Side-chain preferences of a minibinder against a bacterial DUF2190 family protein

The site on this bacterial DUF2190 family protein posed a problem of mixed chemistry. Its strands offered valine, isoleucine and proline side chains, and its loops added leucines and tyrosines, but acidic groups and exposed backbone lay among them. A helical binder had to cover the nonpolar surface while leaving those polar groups either paired or open to water.

The target sequence was: MAKNQRYSNALHISVTAPRDVLSGEPVQVGQINGVAQTSAKSGEKVTIWLDASWDIEVTGALATEGLPVYITSAGKLDASATGNKPWGVALSTKTAAAAPAEVVPLGYATPAAPAA

The starting minibinder, 89 residues long, was: SPEAQEELDDMMETVIMNFMRNFERIMNRVPPRTTALVIKMQEANAAEFEKTFKSPRLKRAIAMLKRKIAMLKRRKEKELAEVLAAEHH

Computed backbone of the complex, before any changes:
Amino acid sequence: MAKNQRYSNALHISVTAPRDVLSGEPVQVGQINGVAQTSAKSGEKVTIWLDASWDIEVTGALATEGLPVYITSAGKLDASATGNKPWGVALSTKTAAAAPAEVVPLGYATPAAPAA
Amino acid sequence: SPEAQEELDDMMETVIMNFMRNFERIMNRVPPRTTALVIKMQEANAAEFEKTFKSPRLKRAIAMLKRKIAMLKRRKEKELAEVLAAEHH
Repeated sequence: MAKNQRYSNALHISVTAPRDVLSGEPVQVGQINGVAQTSAKSGEKVTIWLDASWDIEVTGALATEGLPVYITSAGKLDASATGNKPWGVALSTKTAAAAPAEVVPLGYATPAAPAA
Repeated sequence: SPEAQEELDDMMETVIMNFMRNFERIMNRVPPRTTALVIKMQEANAAEFEKTFKSPRLKRAIAMLKRKIAMLKRRKEKELAEVLAAEHH
């Protein structure tokens, strides 16, 4: 059960996996940010969740709640915007050491190609 | 095909509506001091979304998203002003 999940009607959609992904990993597909429900190989369909909150490792410090979180080209979450794309928001804090934070996928990034 | 386009419009409208609901929930949990950056990001995202999707159905959903962002921005600015006023008491 996801920590801090606040509603029973979480939205999920099926998308083409942009890389090999494991269940629980953050993903960005076109203009959509989400969390993989299942594991999938690159090119296969994978269900991703578009809301709820998740405990996911984030590189870098998150000094206050509500800071943006970014996704790297390798599919990892990072507190730094440099070289990364917007992915979501952190609802917890952490020091600079790599550790999980409570994150939520939010909005869509400006991707290399649009979803439509 | 018209069927494929309708399915895409259905999916994207659902994504936009869920985003509006999720964004409001997030803004309700975040202190007003830290909200300006996230709001600016979402204004930019909505503008980019508007450039990407042209169907009348999606344009209406995007307009609703932009109004929601503006409303939440005004609310958080008011909350910030109230917090700052209280701290000077």

All structures and binding effects described here were predicted by computation, and none was measured. Each design carried one mutation in the binder and was compared with its parent, the best design up to that point.

The first design, R29Y, was predicted to bind the target far less readily than its parent, the starting sequence. R29, on the binder's first helix, had lain against target L91 and formed a salt bridge with target E102. Tyrosine could offer a nonpolar face but no positive charge, so loss of the ion pair was a plausible cause. The mutant could not be placed reliably on the target, and arginine was retained.

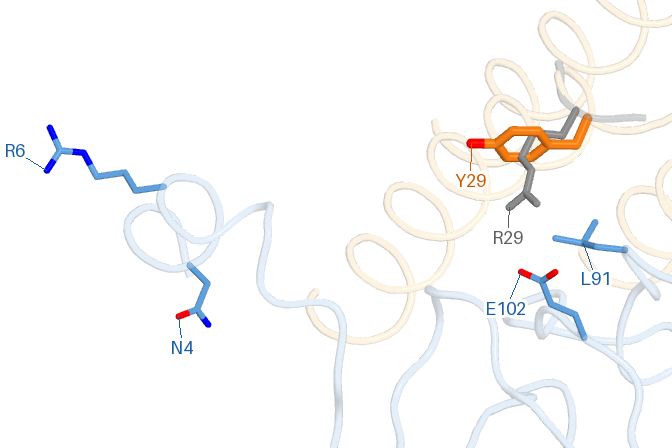
R29Y is shown with the old side chain in gray, the new one in orange, and target N4, R6, L91 and E102 in blue. Only one of the repeated predictions is pictured each time, with dashes for its possible hydrogen bonds; only those that persist from model to model count as bonds in the text.

The N45V variant was expected to lose affinity. N45, on the second helix, had rested against target Y108, and no dependable model of the complex emerged with valine there. Valine has no hydrogen-bonding side chain and branches close to the backbone, and either feature may have suited this helical position poorly. The mutation was dropped.

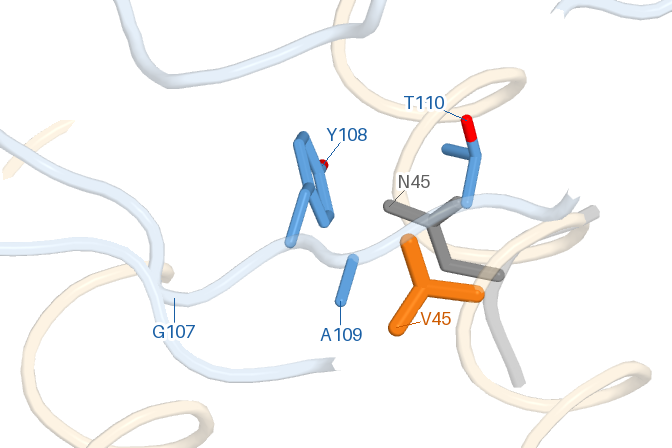
N45V is shown beside target G107, Y108, A109 and T110.

With I26F, the modelled interaction lost strength against the parent. I26 on the first helix had fitted against a nonpolar patch made of target V89, V104 and L106. Phenylalanine is also hydrophobic, which suggested that the trouble lay in the size or shape of its ring, although the mutant's placement was too uncertain to show a clash. Isoleucine stayed.

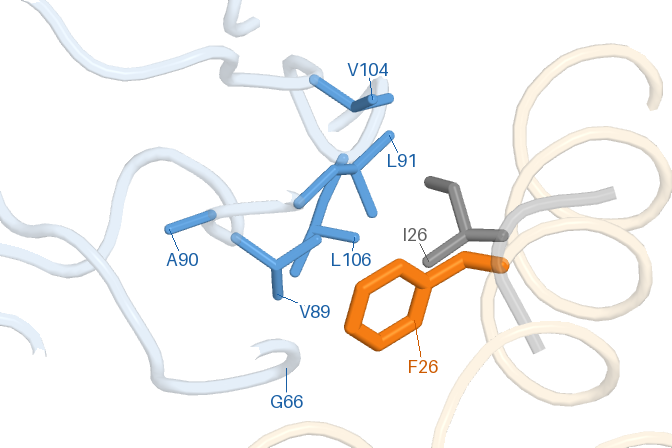
I26F is shown among target G66, V89, A90, L91, V104 and L106.

F23M registered as probably neutral for predicted affinity and was not adopted. F23 on the first helix had only grazed target L106, and methionine made no lasting contact with the target. Elsewhere, the salt bridge from binder R21 to target D51 disappeared without an evident penalty.

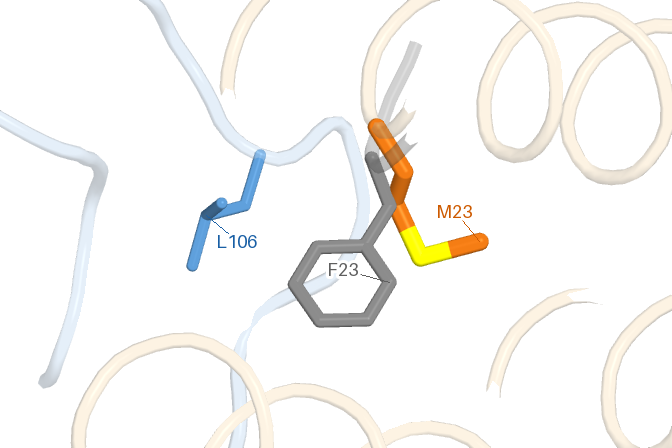
F23M is shown with target L106.

Carrying E48V, the binder was predicted to engage the target less readily, so the parent stood. E48 on the second helix had made only glancing contact with target T110, and the mutant gave no trustworthy arrangement, so the contacts did not explain the loss. Valine's weaker tendency to form a helix was one possibility.

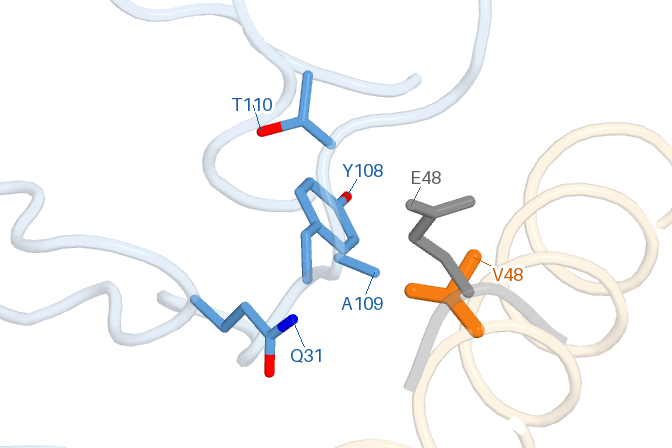
E48V is shown near target Q31, Y108, A109 and T110.

The R21P variant was expected to keep roughly the parent's affinity. Proline removed the salt bridge between this first-helix position and target D51 and found no stable contact of its own. Binder V15 picked up target Y108, while binder I26 lost target L106 and binder T52 lost its hydrogen bond to target Q31. The tolerance was surprising because proline usually disturbs a helix, and it suggested that this salt bridge contributed little. The mutation was not carried forward.

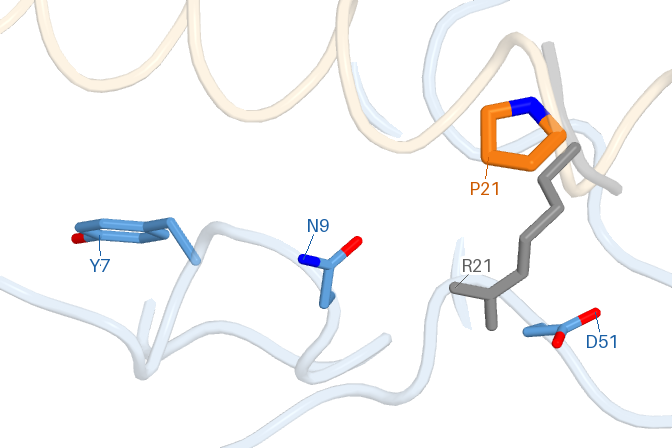
R21P is shown with target Y7, N9 and D51.

The computed interaction of the N45M variant was weaker than the parent's. Methionine replaced the asparagine lying against target Y108, and the complex could not be modelled with confidence. Because methionine is unbranched and comfortable in helices, branching could not account for both losses at this position. A need for a compact polar amide fitted both, and asparagine was kept.

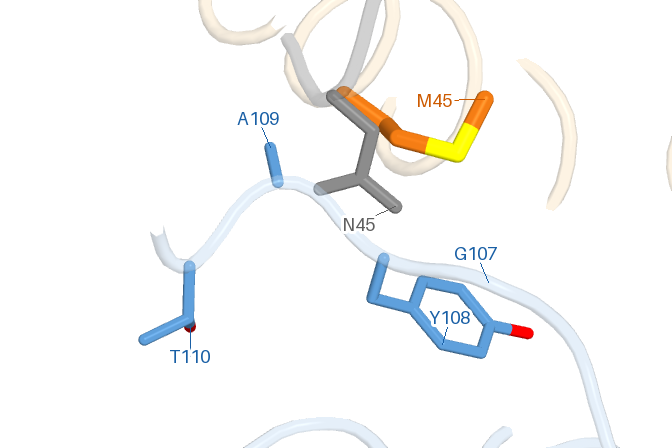
N45M is shown alongside target G107, Y108, A109 and T110.

R25Y came out as making little difference to predicted affinity. R25 on the first helix had held no persistent contact, whereas tyrosine reached target Y7, L91 and V104. Binder N18 also gained a hydrogen bond to target D51 as binder R21 lost its salt bridge to that residue. These changes may have offset one another, or the ring's contacts may have been worth little. The parent was unchanged.

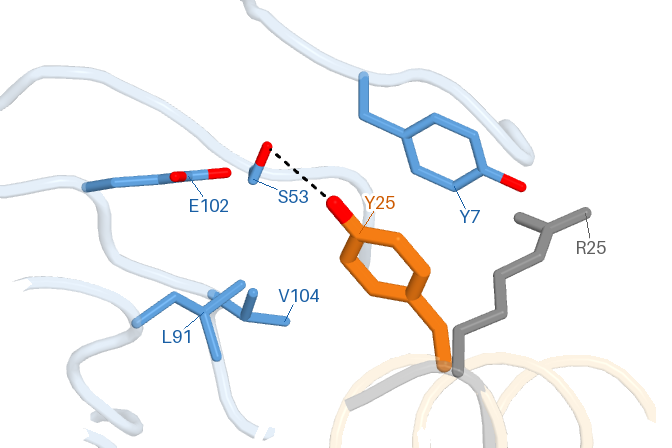
R25Y is shown among target Y7, S53, L91, E102 and V104.

After F23A, the binder was predicted to bind less readily, and the mutation was set aside. The phenylalanine had scarcely reached target L106, and the alanine variant had no well-defined position on the target. Since methionine had been tolerated here without a steady target contact, a bulky nonpolar side chain may have been needed mainly to support the binder's own fold.

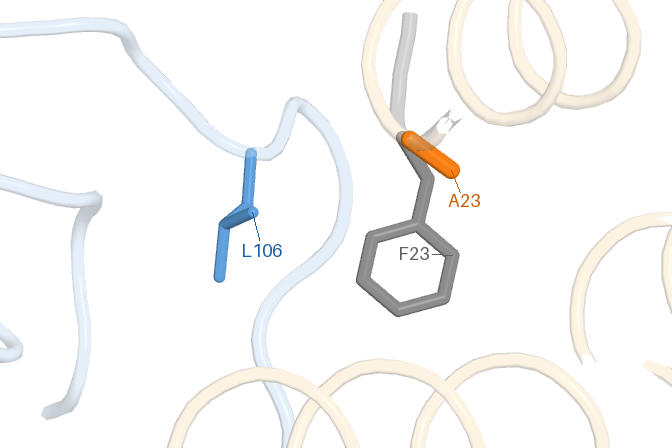
F23A is shown next to target L106.

The V30H variant was expected to lose a great deal of affinity and was discarded. V30, in the loop between the binder's first two helices, had sat against target G66. Glycine lets a neighbor approach the backbone closely, and the larger, more polar histidine may have been hard to accommodate there. That remained an inference, because the mutant's binding geometry was uncertain.

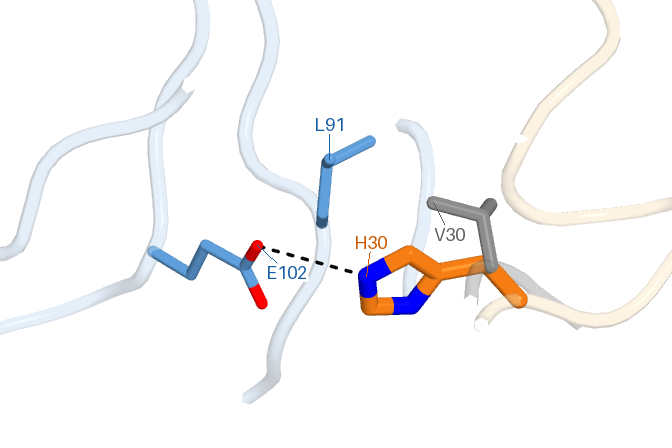
V30H is shown with target L91 and E102, with the old binder superimposed on the new pose.

With Q42R, the modelled interaction weakened relative to the parent. Q42 on the second helix had merely brushed target L106 and G107, and the arginine variant yielded no reliable complex. Such light contact did not explain the result, though a longer, charged side chain may have been awkward beside this uncharged stretch of loop. Glutamine remained.

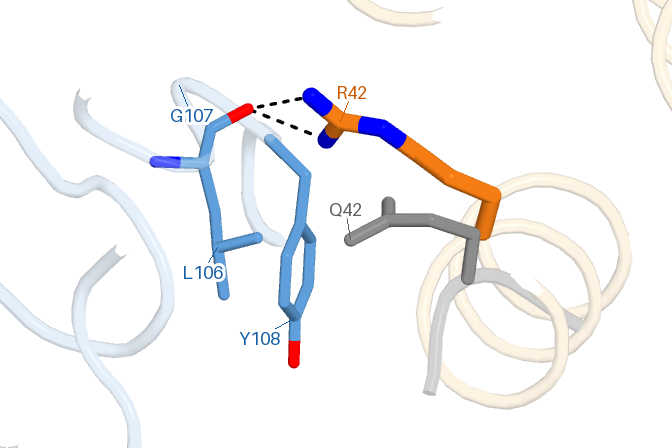
Q42R is shown beside target L106, G107 and Y108.

R21L was marked as unlikely to alter predicted affinity and was not taken up. Leucine gave up the salt bridge to target D51 and made no consistent contact in its place. Two very different replacements had now been tolerated, strengthening the inference that this ion pair was dispensable in the starting design.

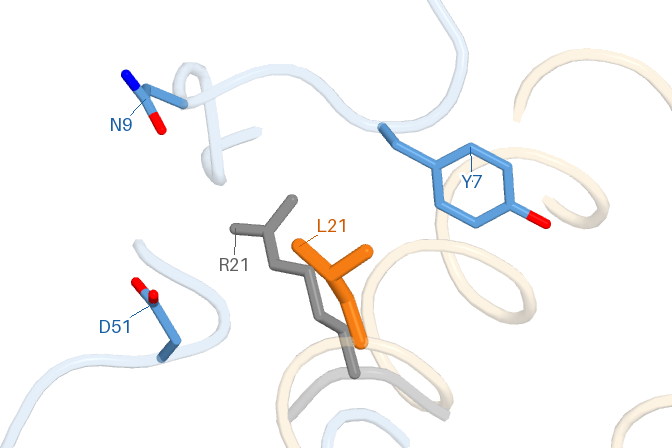
R21L is shown near target Y7, N9 and D51.

With N18A, the binder was predicted to bind far more readily. N18 on the first helix had only skimmed target L11, L50 and D51, whereas alanine settled against both leucines. Neighboring binder residues joined in, with T14 meeting target I13 and both M17 and R21 meeting target L11, although binder T52 lost its hydrogen bond to target Q31. A small, helix-favoring side chain probably let the helix lie closer to the target and avoided placing an amide against nonpolar surface. This design became the parent.

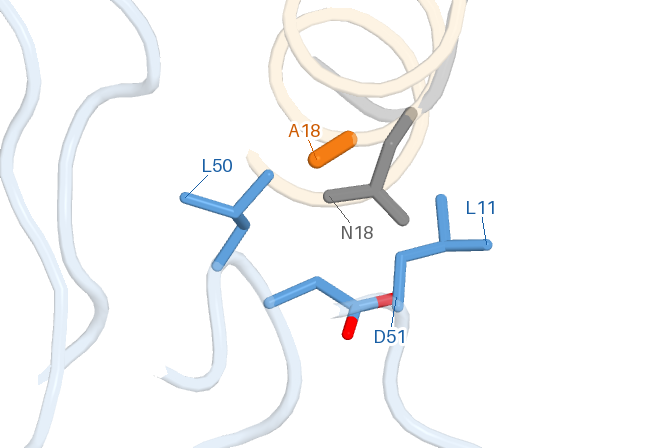
N18A is shown with target L11, L50 and D51.

The A44E variant was expected to match the affinity of the new parent. Neither alanine nor glutamate at this second-helix position engaged the target steadily, so the added charge presumably stayed in water. The mutation was left out.

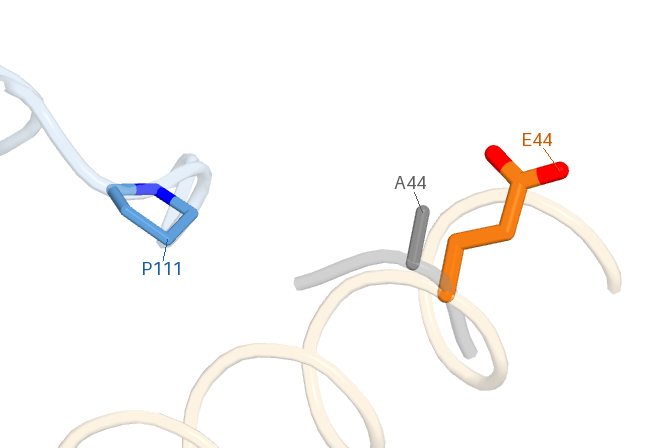
A44E is shown with target P111.

The computed interaction of the F19M variant gained strength over the parent. In that parent, F19 on the first helix had lain against target G107 and Y108, and methionine kept both partners. The new contacts arose farther along the helix, where binder R21 formed a hydrogen bond to the backbone of target N9 and binder R25 met target V104. A flexible chain may have followed the target loop better than a rigid ring, allowing the helix to settle. F19M was carried forward together with N18A.

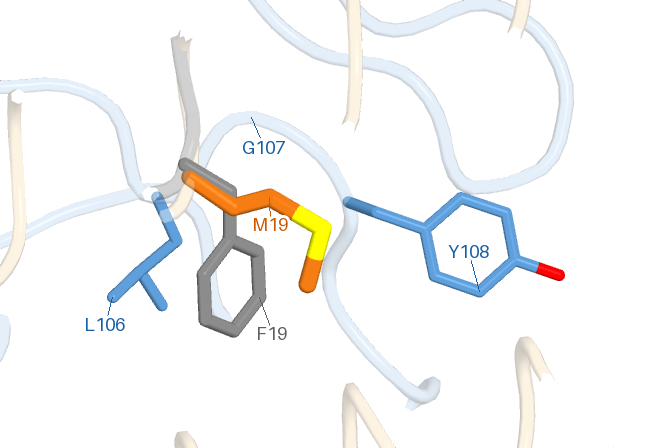
F19M is shown beside target L106, G107 and Y108.

A18M was flagged for a predicted loss of affinity. A18 in the parent had contacted target L50, while methionine reached target L11, L50 and D51, and binder M12 gained target Y108. The broader contact brought no benefit, perhaps because the longer chain crowded the interface or shielded the aspartate from water. Alanine had now outperformed both a polar and a nonpolar larger residue, which pointed to small size as its advantage, and it was retained.

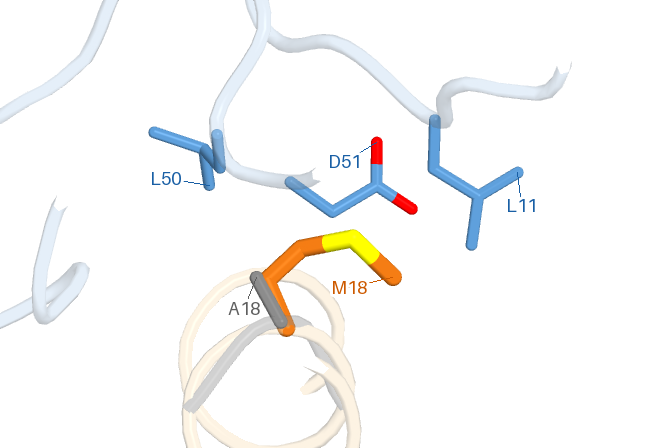
A18M is shown among target L11, L50 and D51.

Bearing T34I, the binder was predicted to bind much as before. T34 in the connecting loop had touched target T64 and hydrogen-bonded to the backbone of target E65, and isoleucine only grazed the two. Binder M12, A18 and I26 gained contacts with target Y108, L11 and L91, respectively. Meanwhile, binder M17 lost target L11, binder R25 lost target V104, and binder N45 lost a hydrogen bond to the backbone of target Y108. The exchanges appeared to balance, and threonine stayed.

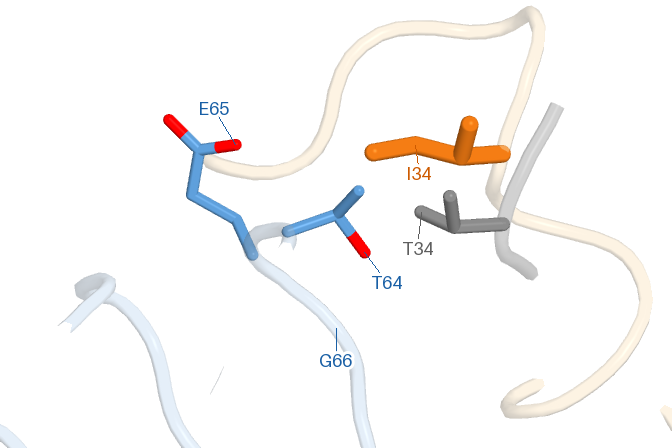
T34I is shown alongside target T64, E65 and G66.

The N22W variant was expected to lose affinity and was not kept. N22 on the first helix had hydrogen-bonded to the backbone of target L50, A52 and P105 while lying against target D51 and V104. Tryptophan instead covered target V89, V104 and L106 and bonded to the backbone of L106. Binder M12, V15 and A18 gained contacts, but binder M19 lost target G107 and binder R25 lost target A52 and V104. The added nonpolar surface apparently could not replace a small amide able to both donate and accept hydrogen bonds.

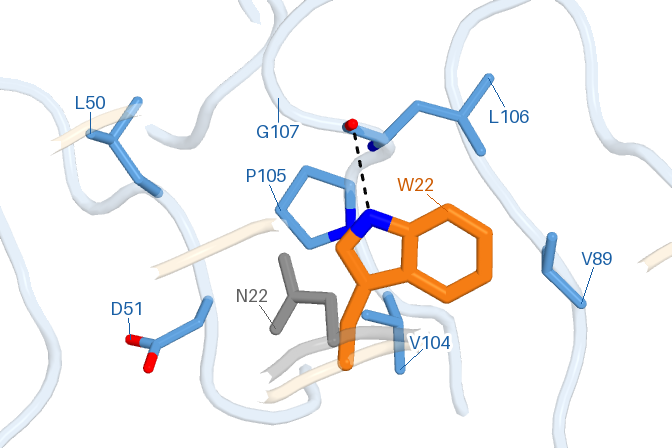
N22W is shown with target L50, D51, V89, V104, P105, L106 and G107.

The best design overall was N18A/F19M, which had a confidently modelled interface and was predicted to bind far better than the start. Its sequence was: SPEAQEELDDMMETVIMAMMRNFERIMNRVPPRTTALVIKMQEANAAEFEKTFKSPRLKRAIAMLKRKIAMLKRRKEKELAEVLAAEHH

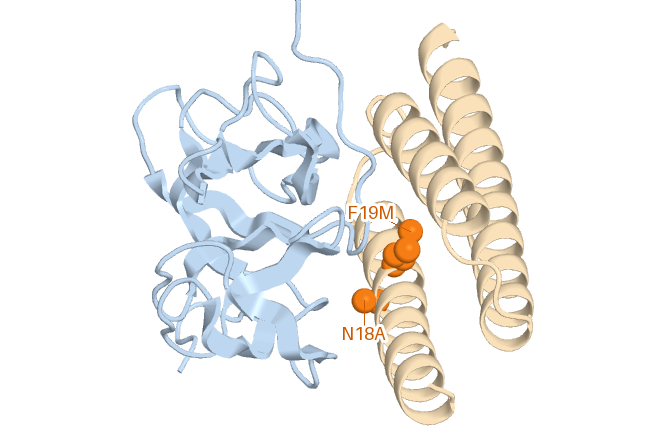
The whole final complex is shown with the target in pale blue, the binder in pale orange, and the N18A/F19M side chains as orange spheres.

Taken together, the predictions favored a closely fitting first helix with nonpolar side chains of the appropriate size. That meant alanine at binder position 18 against target L50, methionine at 19 against target G107 and Y108, and isoleucine at 26 against target V89 and V104. They also favored a compact valine at binder position 30 near target G66, and a bulky nonpolar residue at 23, probably for internal support. In the final model, binder M11, M12 and V15 covered target I13 and I32, binder L37, V38 and M41 covered target P68 and V89, and binder F49 and F53 met target Y108, though none of these positions was varied.

Among the binder's polar residues, the predictions favored asparagines at 22 and 45, both bonded to target backbone in the final model, and arginine at 29 opposite target E102. Binder Q42 and E48 were also preferred to the single replacement tried at each, for less clear reasons. Positions 21, 25, 34 and 44 tolerated the mutations tested. The changes to avoid, on these predictions, were added bulk at 18, 26 or 30, truncation at 23, loss of the arginine at 29, and hydrophobic replacement of either asparagine.